# Side-chain chemistry of a minibinder against a plant UspA domain

The site on this UspA domain-containing protein from land plants (Embryophyta) posed a mixed chemical problem. Prolines, aliphatic side chains and aromatic rings lay among amides and acids, so a binder had to cover greasy surface without leaving polar groups short of partners.

Target sequence: MDGERYIGVALDYSPSSRYALKWSIKNVLRENDHLIIVVVNKDNLLEGGQPALWEASGTPLIPLQEAENIIYQQNYQLTIDEELKTVLHEAVAKKIVVVFKVYWGDAKEKLCSSVVDVPLDYLVMGCRGLSSIKRAFMGSVSNYVVNNVPCPVTIVKLPPS

Starting minibinder, 63 residues: MSKEEIYIAEAMASLLLGQAFEKAKNKKELEKIALEYLKEFKKKYPEKSDEMWEKVEELIKNQ

The predicted pose of the binder on its target:
Amino acid sequence: MDGERYIGVALDYSPSSRYALKWSIKNVLRENDHLIIVVVNKDNLLEGGQPALWEASGTPLIPLQEAENIIYQQNYQLTIDEELKTVLHEAVAKKIVVVFKVYWGDAKEKLCSSVVDVPLDYLVMGCRGLSSIKRAFMGSVSNYVVNNVPCPVTIVKLPPS
Amino acid sequence: MSKEEIYIAEAMASLLLGQAFEKAKNKKELEKIALEYLKEFKKKYPEKSDEMWEKVEELIKNQ
């Protein structure tokens, strides 16, 4: 009971989000933590189906083994490529419980919802890239989430390329 | 049931409800179709316990 933490990592498959996930597994997560990979798919304007069913509170937590099955990936619009698979299996080797939480809709709103829905003890996000006129600029999603959630948030910057 | 078994049951119920939702016209039909899909789905997992399948069924009915 004590010592179980629910650590969220936002994933949109961008280089920034992938780096944040890898960084989290190395620097934040510990044995017996729950790594909650939060994925927000774009809302499907066609009525019915999975987006409508899970609009309010997202899917339940989907274990990695089930998420690796193509039927789950197809139904939840998840992509687990070889790079991601390697990273997540490193977490499993550390005895981290790896699960997915899937939403459809506006990323900033659903990421905030995930903090309450799971609930999350901590959230890790990547930092979006710099605008052409500003240095060290956070993306609009990460800025919104930092200002609107009741849990600690870490924003992970990509190292310079 | 272990926490991992509960996660699995929830994921399976979610999958079946999502597939049924594509065809269902209302909540009663959603449940009916999802339970029909569960019947065939169980055949793919002969090693899972009756307790787990009861949980999946319960989750489908409580939607």

The starting binder met the target through its first helix. Each mutant was compared with the baseline, the best design up to that point. All structures, and all gains, losses and ties in binding, were computed rather than measured.

## Ser14→Val and Phe21→Trp

With Ser14→Val and Phe21→Trp, affinity was predicted to fall sharply. In the baseline, Ser14 lay against target Trp54 and Pro60 and hydrogen-bonded to target Tyr76, while Phe21 covered target Gly48, Gly49, Ala52 and Leu53. The mutant could not be placed reliably and was dropped. Valine's lack of a hydroxyl or tryptophan's bulk could have been responsible.

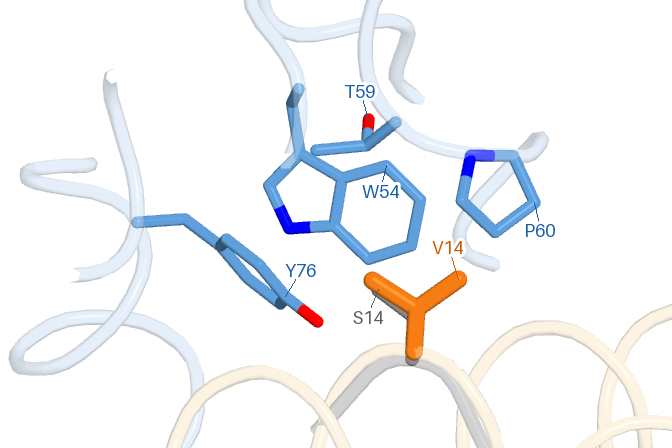
Ser14→Val laid onto the baseline pose, with the old side chain gray, the new one orange, and target Trp54, Thr59, Pro60 and Tyr76 blue. In every panel, a dashed line is a polar contact in that particular model; only those that persist from model to model count as bonds in the text.

## Glu22→Lys and Phe41→Tyr

When Glu22→Lys and Phe41→Tyr were introduced, the computed verdict was improvement. Position 22 went from grazing target Gly49 to grazing target Gln50 and Asn75, and position 41, on the second helix, stayed at the edge of target Tyr72. Binder Tyr45 gained a hydrogen bond to target Asn69, while some packing on target Pro60 and Trp54 was lost. These shifts singled out neither mutation, and both were carried forward.

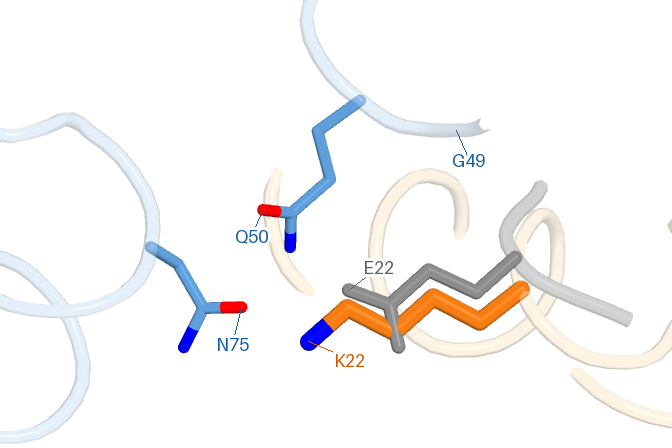
Glu22→Lys beside target Gly49, Gln50 and Asn75.

## Ile8→Ala

Ile8→Ala left the binder's predicted hold tighter. Isoleucine had rested on target Pro63 and Glu66, whereas alanine reached only Glu66, and the hydrogen bond from binder Tyr45 disappeared. Lost contacts did not explain a gain, though alanine's preference for helices may have helped. Ala8 joined the baseline.

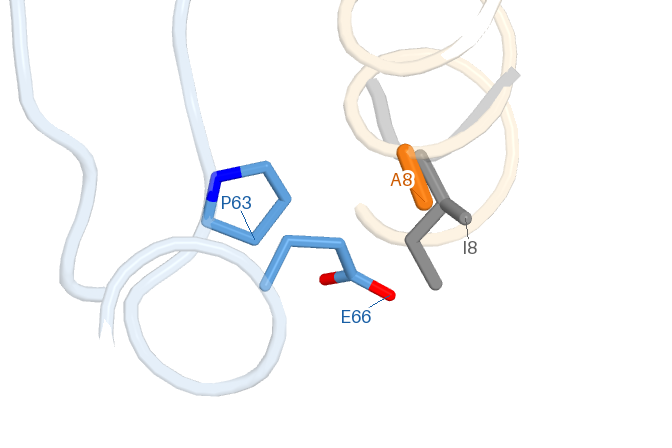
Ile8→Ala beside target Pro63 and Glu66.

## Glu4→Asp and Tyr7→Leu

The modelled complex with the Glu4→Asp, Tyr7→Leu mutant was far weaker than the baseline. Binder Tyr7 had hydrogen-bonded to target His34 and nestled among that residue, Leu61, Pro63, Val97 and Val99; leucine retained only Pro63. Shortening binder Glu4 also released target Val97. New contacts elsewhere did not compensate, and the pair was rejected, with the lost tyrosine the likelier cause.

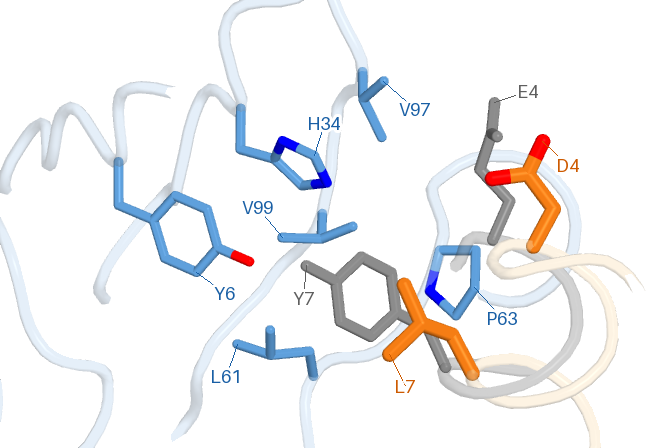
Tyr7→Leu and Glu4→Asp among target His34, Leu61, Pro63, Val97 and Val99.

## Phe21→Asp

Phe21→Asp was favorable for predicted binding. The ring had leaned on target Leu53, while aspartate met target Pro51 instead, and binder Lys48 formed a salt bridge with target Glu66. The benefit may therefore have been partly indirect, and a ring at position 21 seemed dispensable. Asp21 was kept.

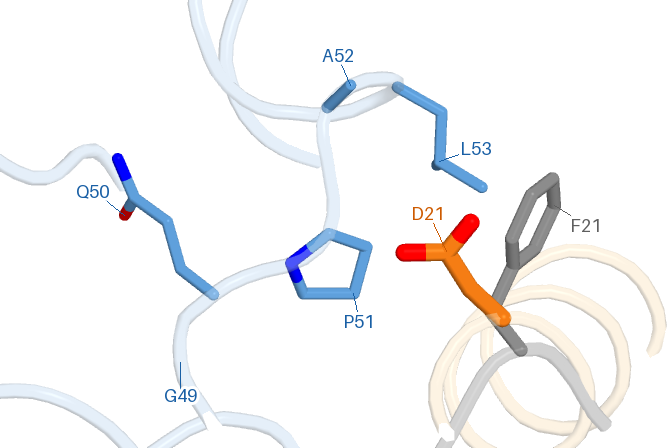
Phe21→Asp alongside target Gly49, Pro51 and Leu53.

## Tyr7→Phe

With Tyr7→Phe in place, the binder was predicted to fall far short of the baseline, and no trustworthy bound arrangement emerged. Phenylalanine preserved the ring that had fitted against target His34, Leu61, Pro63 and Val99, removing only the hydroxyl. This pointed to the hydrogen bond with His34 as an anchor for the helix. Tyr7 stayed.

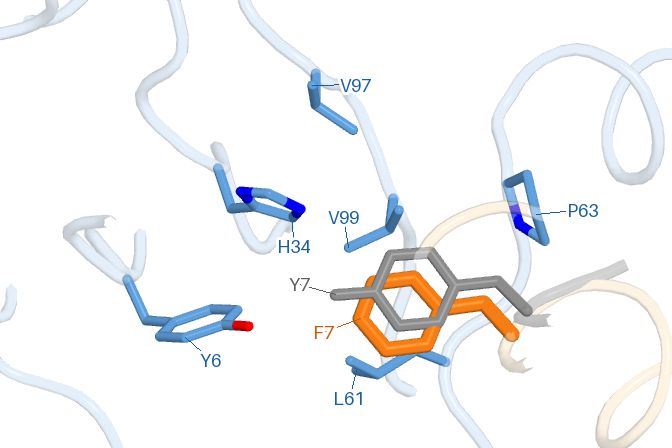
Tyr7→Phe with target His34, Leu61, Pro63 and Val99.

## Met12→Ala

After Met12→Ala, affinity was expected to stay about the same. Both side chains only brushed target Tyr72, suggesting that methionine contributed little. Binder Tyr41 gained packing and a hydrogen bond with Tyr72, while binder Lys3 lost its salt bridge to target Glu4, among other shifts. The baseline kept Met12.

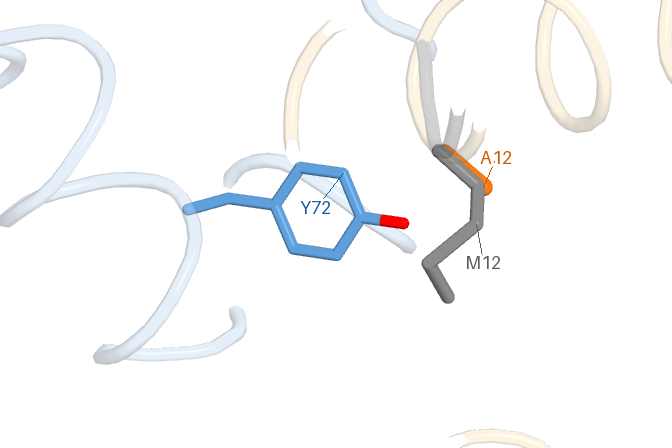
Met12→Ala near target Tyr72.

## Leu15→Glu

Once Leu15→Glu was introduced, the computed verdict was severe impairment. Leucine had sat against target Tyr72, Asn75 and Tyr76, with its backbone hydrogen-bonded to Tyr76. Glutamate made only glancing contacts, and binder Ala11 lost its own backbone bond to Tyr76. A carboxylate is costly to strip of water, which probably made it a poor partner for this aromatic patch. Leu15 was retained.

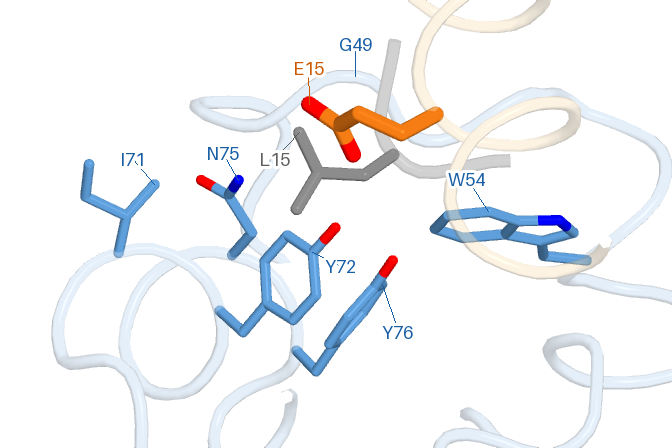
Leu15→Glu facing target Trp54, Tyr72, Asn75 and Tyr76.

## Asp21→Tyr and Tyr41→Trp

Asp21→Tyr and Tyr41→Trp together tightened the predicted hold. Where aspartate had touched target Pro51, Tyr21 spread across target Gly49, Gln50 and Leu53. Trp41 kept its predecessor's contact with target Ile71 and added Tyr72. Binder Lys22 also settled onto target Gln50, although Ala8 drew away from target Glu66. The broader rings plausibly buried more surface, but their contributions were not separated. Both entered the baseline.

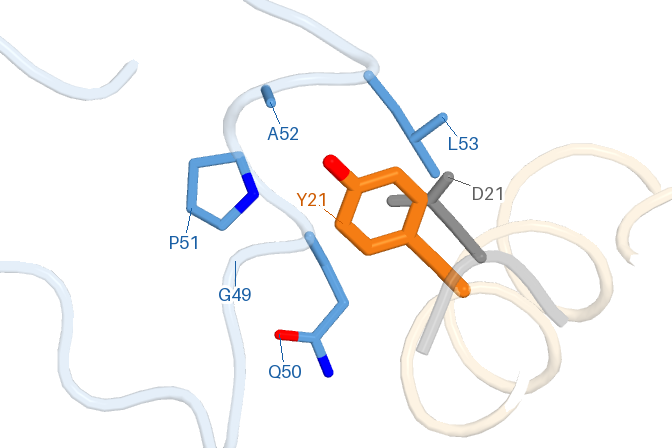
Asp21→Tyr alongside target Gly49, Gln50, Pro51 and Leu53.

## Lys3→Thr

The modelled complex with the Lys3→Thr mutant was about as tight as the baseline. Lysine had made a salt bridge to target Glu4 and a hydrogen bond to target Tyr6, whereas threonine merely skimmed target His34. Binder Ala8 regained contact with target Glu66. Polar bonds near the helix end may have offered little advantage over bonds to water. The baseline was unchanged.

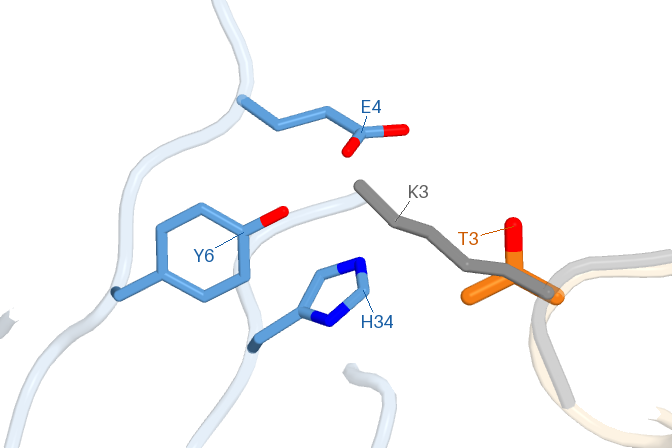
Lys3→Thr near target Glu4, Tyr6 and His34.

## Glu4→Val and Ser14→Leu

Glu4→Val with Ser14→Leu was strongly unfavorable for predicted binding. Binder position 4 moved from target Val97 to Pro63. Leucine lay against target Trp54 and Pro60 but could not replace serine's hydrogen bonds to Trp54 and Tyr76, and binder Tyr21, Lys22 and Trp41 each lost packing. Like the valine mutant, this suggested a need for a small polar residue at 14, though neither tested that position alone. The pair was discarded.

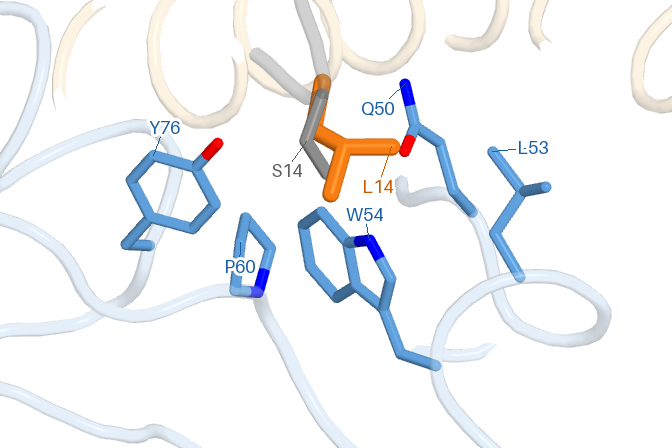
Ser14→Leu among target Trp54, Pro60 and Tyr76.

## Ala8→Ser and Leu15→Ile

With Ala8→Ser and Leu15→Ile in place, the binder was computed to underperform the baseline badly. Serine gained a hydrogen bond to target Glu66, which alanine had scarcely reached. Isoleucine still met target Tyr72, Asn75 and Tyr76, but lost Ile71 and the backbone bond to Tyr76. Branching next to the backbone may have spoiled the fit, although serine could also have weakened the helix. Neither was kept.

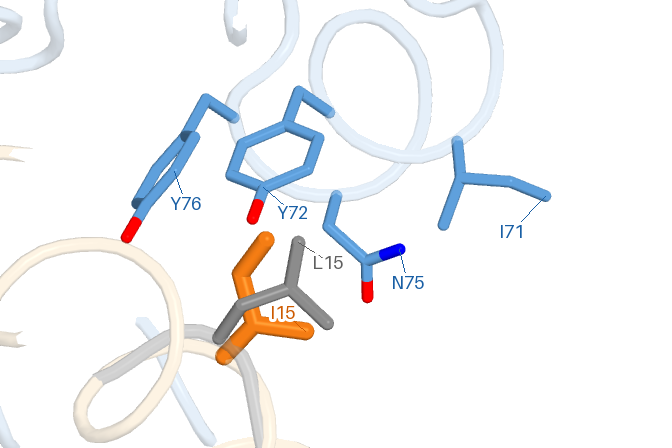
Leu15→Ile facing target Ile71, Tyr72, Asn75 and Tyr76.

## Tyr7→Ser

Following Tyr7→Ser, affinity was predicted to drop steeply, and the binder's position became uncertain. Serine offered a hydroxyl, but was presumably too short to reach target His34 or fill the space by target Leu61, Pro63 and Val99. Taken with the phenylalanine result, this implied that ring and hydroxyl were needed together. The baseline stood.

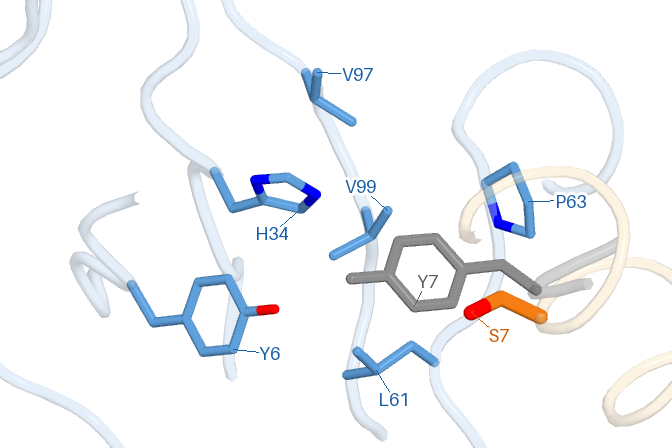
Tyr7→Ser with target His34, Leu61, Pro63 and Val99.

## Glu10→Phe

When Glu10→Phe was introduced, the computed verdict was a large impairment. The ring, like the glutamate, hardly engaged target Pro60, so the added hydrophobic surface found no partner. Binder Lys3 lost its bond to target Tyr6, and binder Glu4 left target Val97. These modest changes did not account for the size of the drop. Glu10 remained.

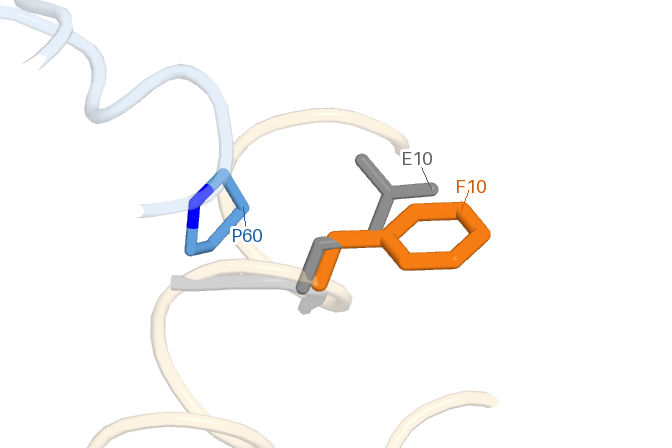
Glu10→Phe near target Pro60.

## Ala11→Leu and Tyr21→Lys

Ala11→Leu and Tyr21→Lys left the predicted hold far looser. Alanine had fitted against target Ile62, with a backbone hydrogen bond to target Tyr76. Leucine touched both, and target Glu66 too, but lost that bond, while Lys21 kept none of tyrosine's contacts. The binder shifted, and its Ser14 no longer bonded to Tyr76. Crowding at 11, lost packing at 21, or both may have displaced it. The mutant was set aside.

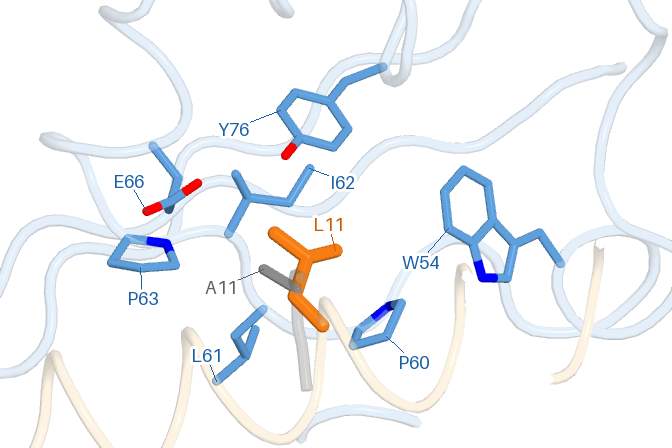
Ala11→Leu among target Ile62, Glu66 and Tyr76.

## Met12→Trp and Leu15→Asn

The modelled complex with the Met12→Trp, Leu15→Asn mutant was much less tight than the baseline. Unlike the peripheral methionine, tryptophan packed against and hydrogen-bonded with target Glu66 and Tyr72. Asparagine kept Tyr72 and bonded to target Asn75, but gave up Ile71 and Tyr76, and binder Tyr21 and Lys22 lost packing. The new polar bonds apparently could not replace leucine's fit, though tryptophan may have shared the blame. Neither mutation was adopted.

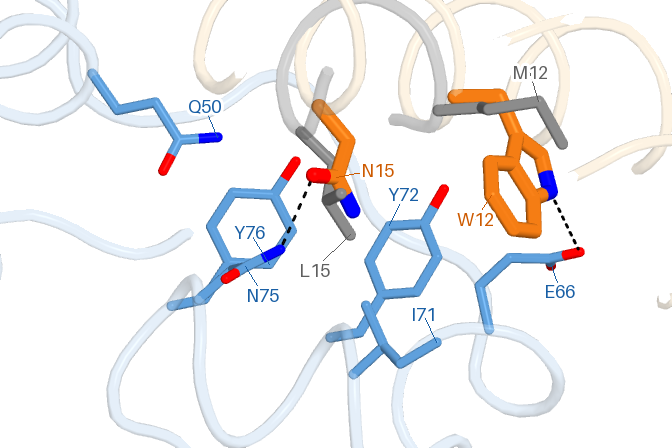
Leu15→Asn and Met12→Trp with target Glu66, Ile71, Tyr72, Asn75 and Tyr76.

## Ile8→Ala, Phe21→Tyr, Glu22→Lys and Phe41→Trp combined

The best design overall carried these net mutations. It was predicted to bind far better than the start, with a confidently modelled interface.

Final sequence: MSKEEIYAAEAMASLLLGQAYKKAKNKKELEKIALEYLKEWKKKYPEKSDEMWEKVEELIKNQ

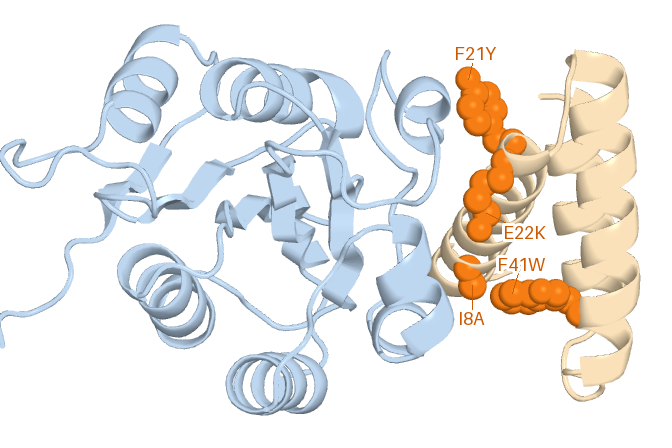
The whole final complex, with the target pale blue, the binder pale orange, and side chains that differ from the start as orange spheres.

## What the target wanted from a binder

The predictions favored an interface carried by binder positions 7, 11, 14 and 15, along one face of the first helix. Position 7 called for tyrosine, with its ring on a nonpolar patch and its hydroxyl at target His34. Position 15 called for leucine against target Ile71, Tyr72, Asn75 and Tyr76. Evidence from paired mutations also supported a small Ala11 and a small, hydrogen-bonding Ser14, both close to target Tyr76.

Around this core, the predictions favored alanine at binder position 8 and the broad rings of Tyr21 and Trp41 together, accompanied by Lys22. Binder Lys3 and Met12 tolerated smaller replacements. The changes to avoid were removing either ring or hydroxyl at 7, placing a charge at 15 or phenylalanine at 10, and, less certainly, reshaping Leu15 or putting larger hydrophobic side chains at 11 and 14.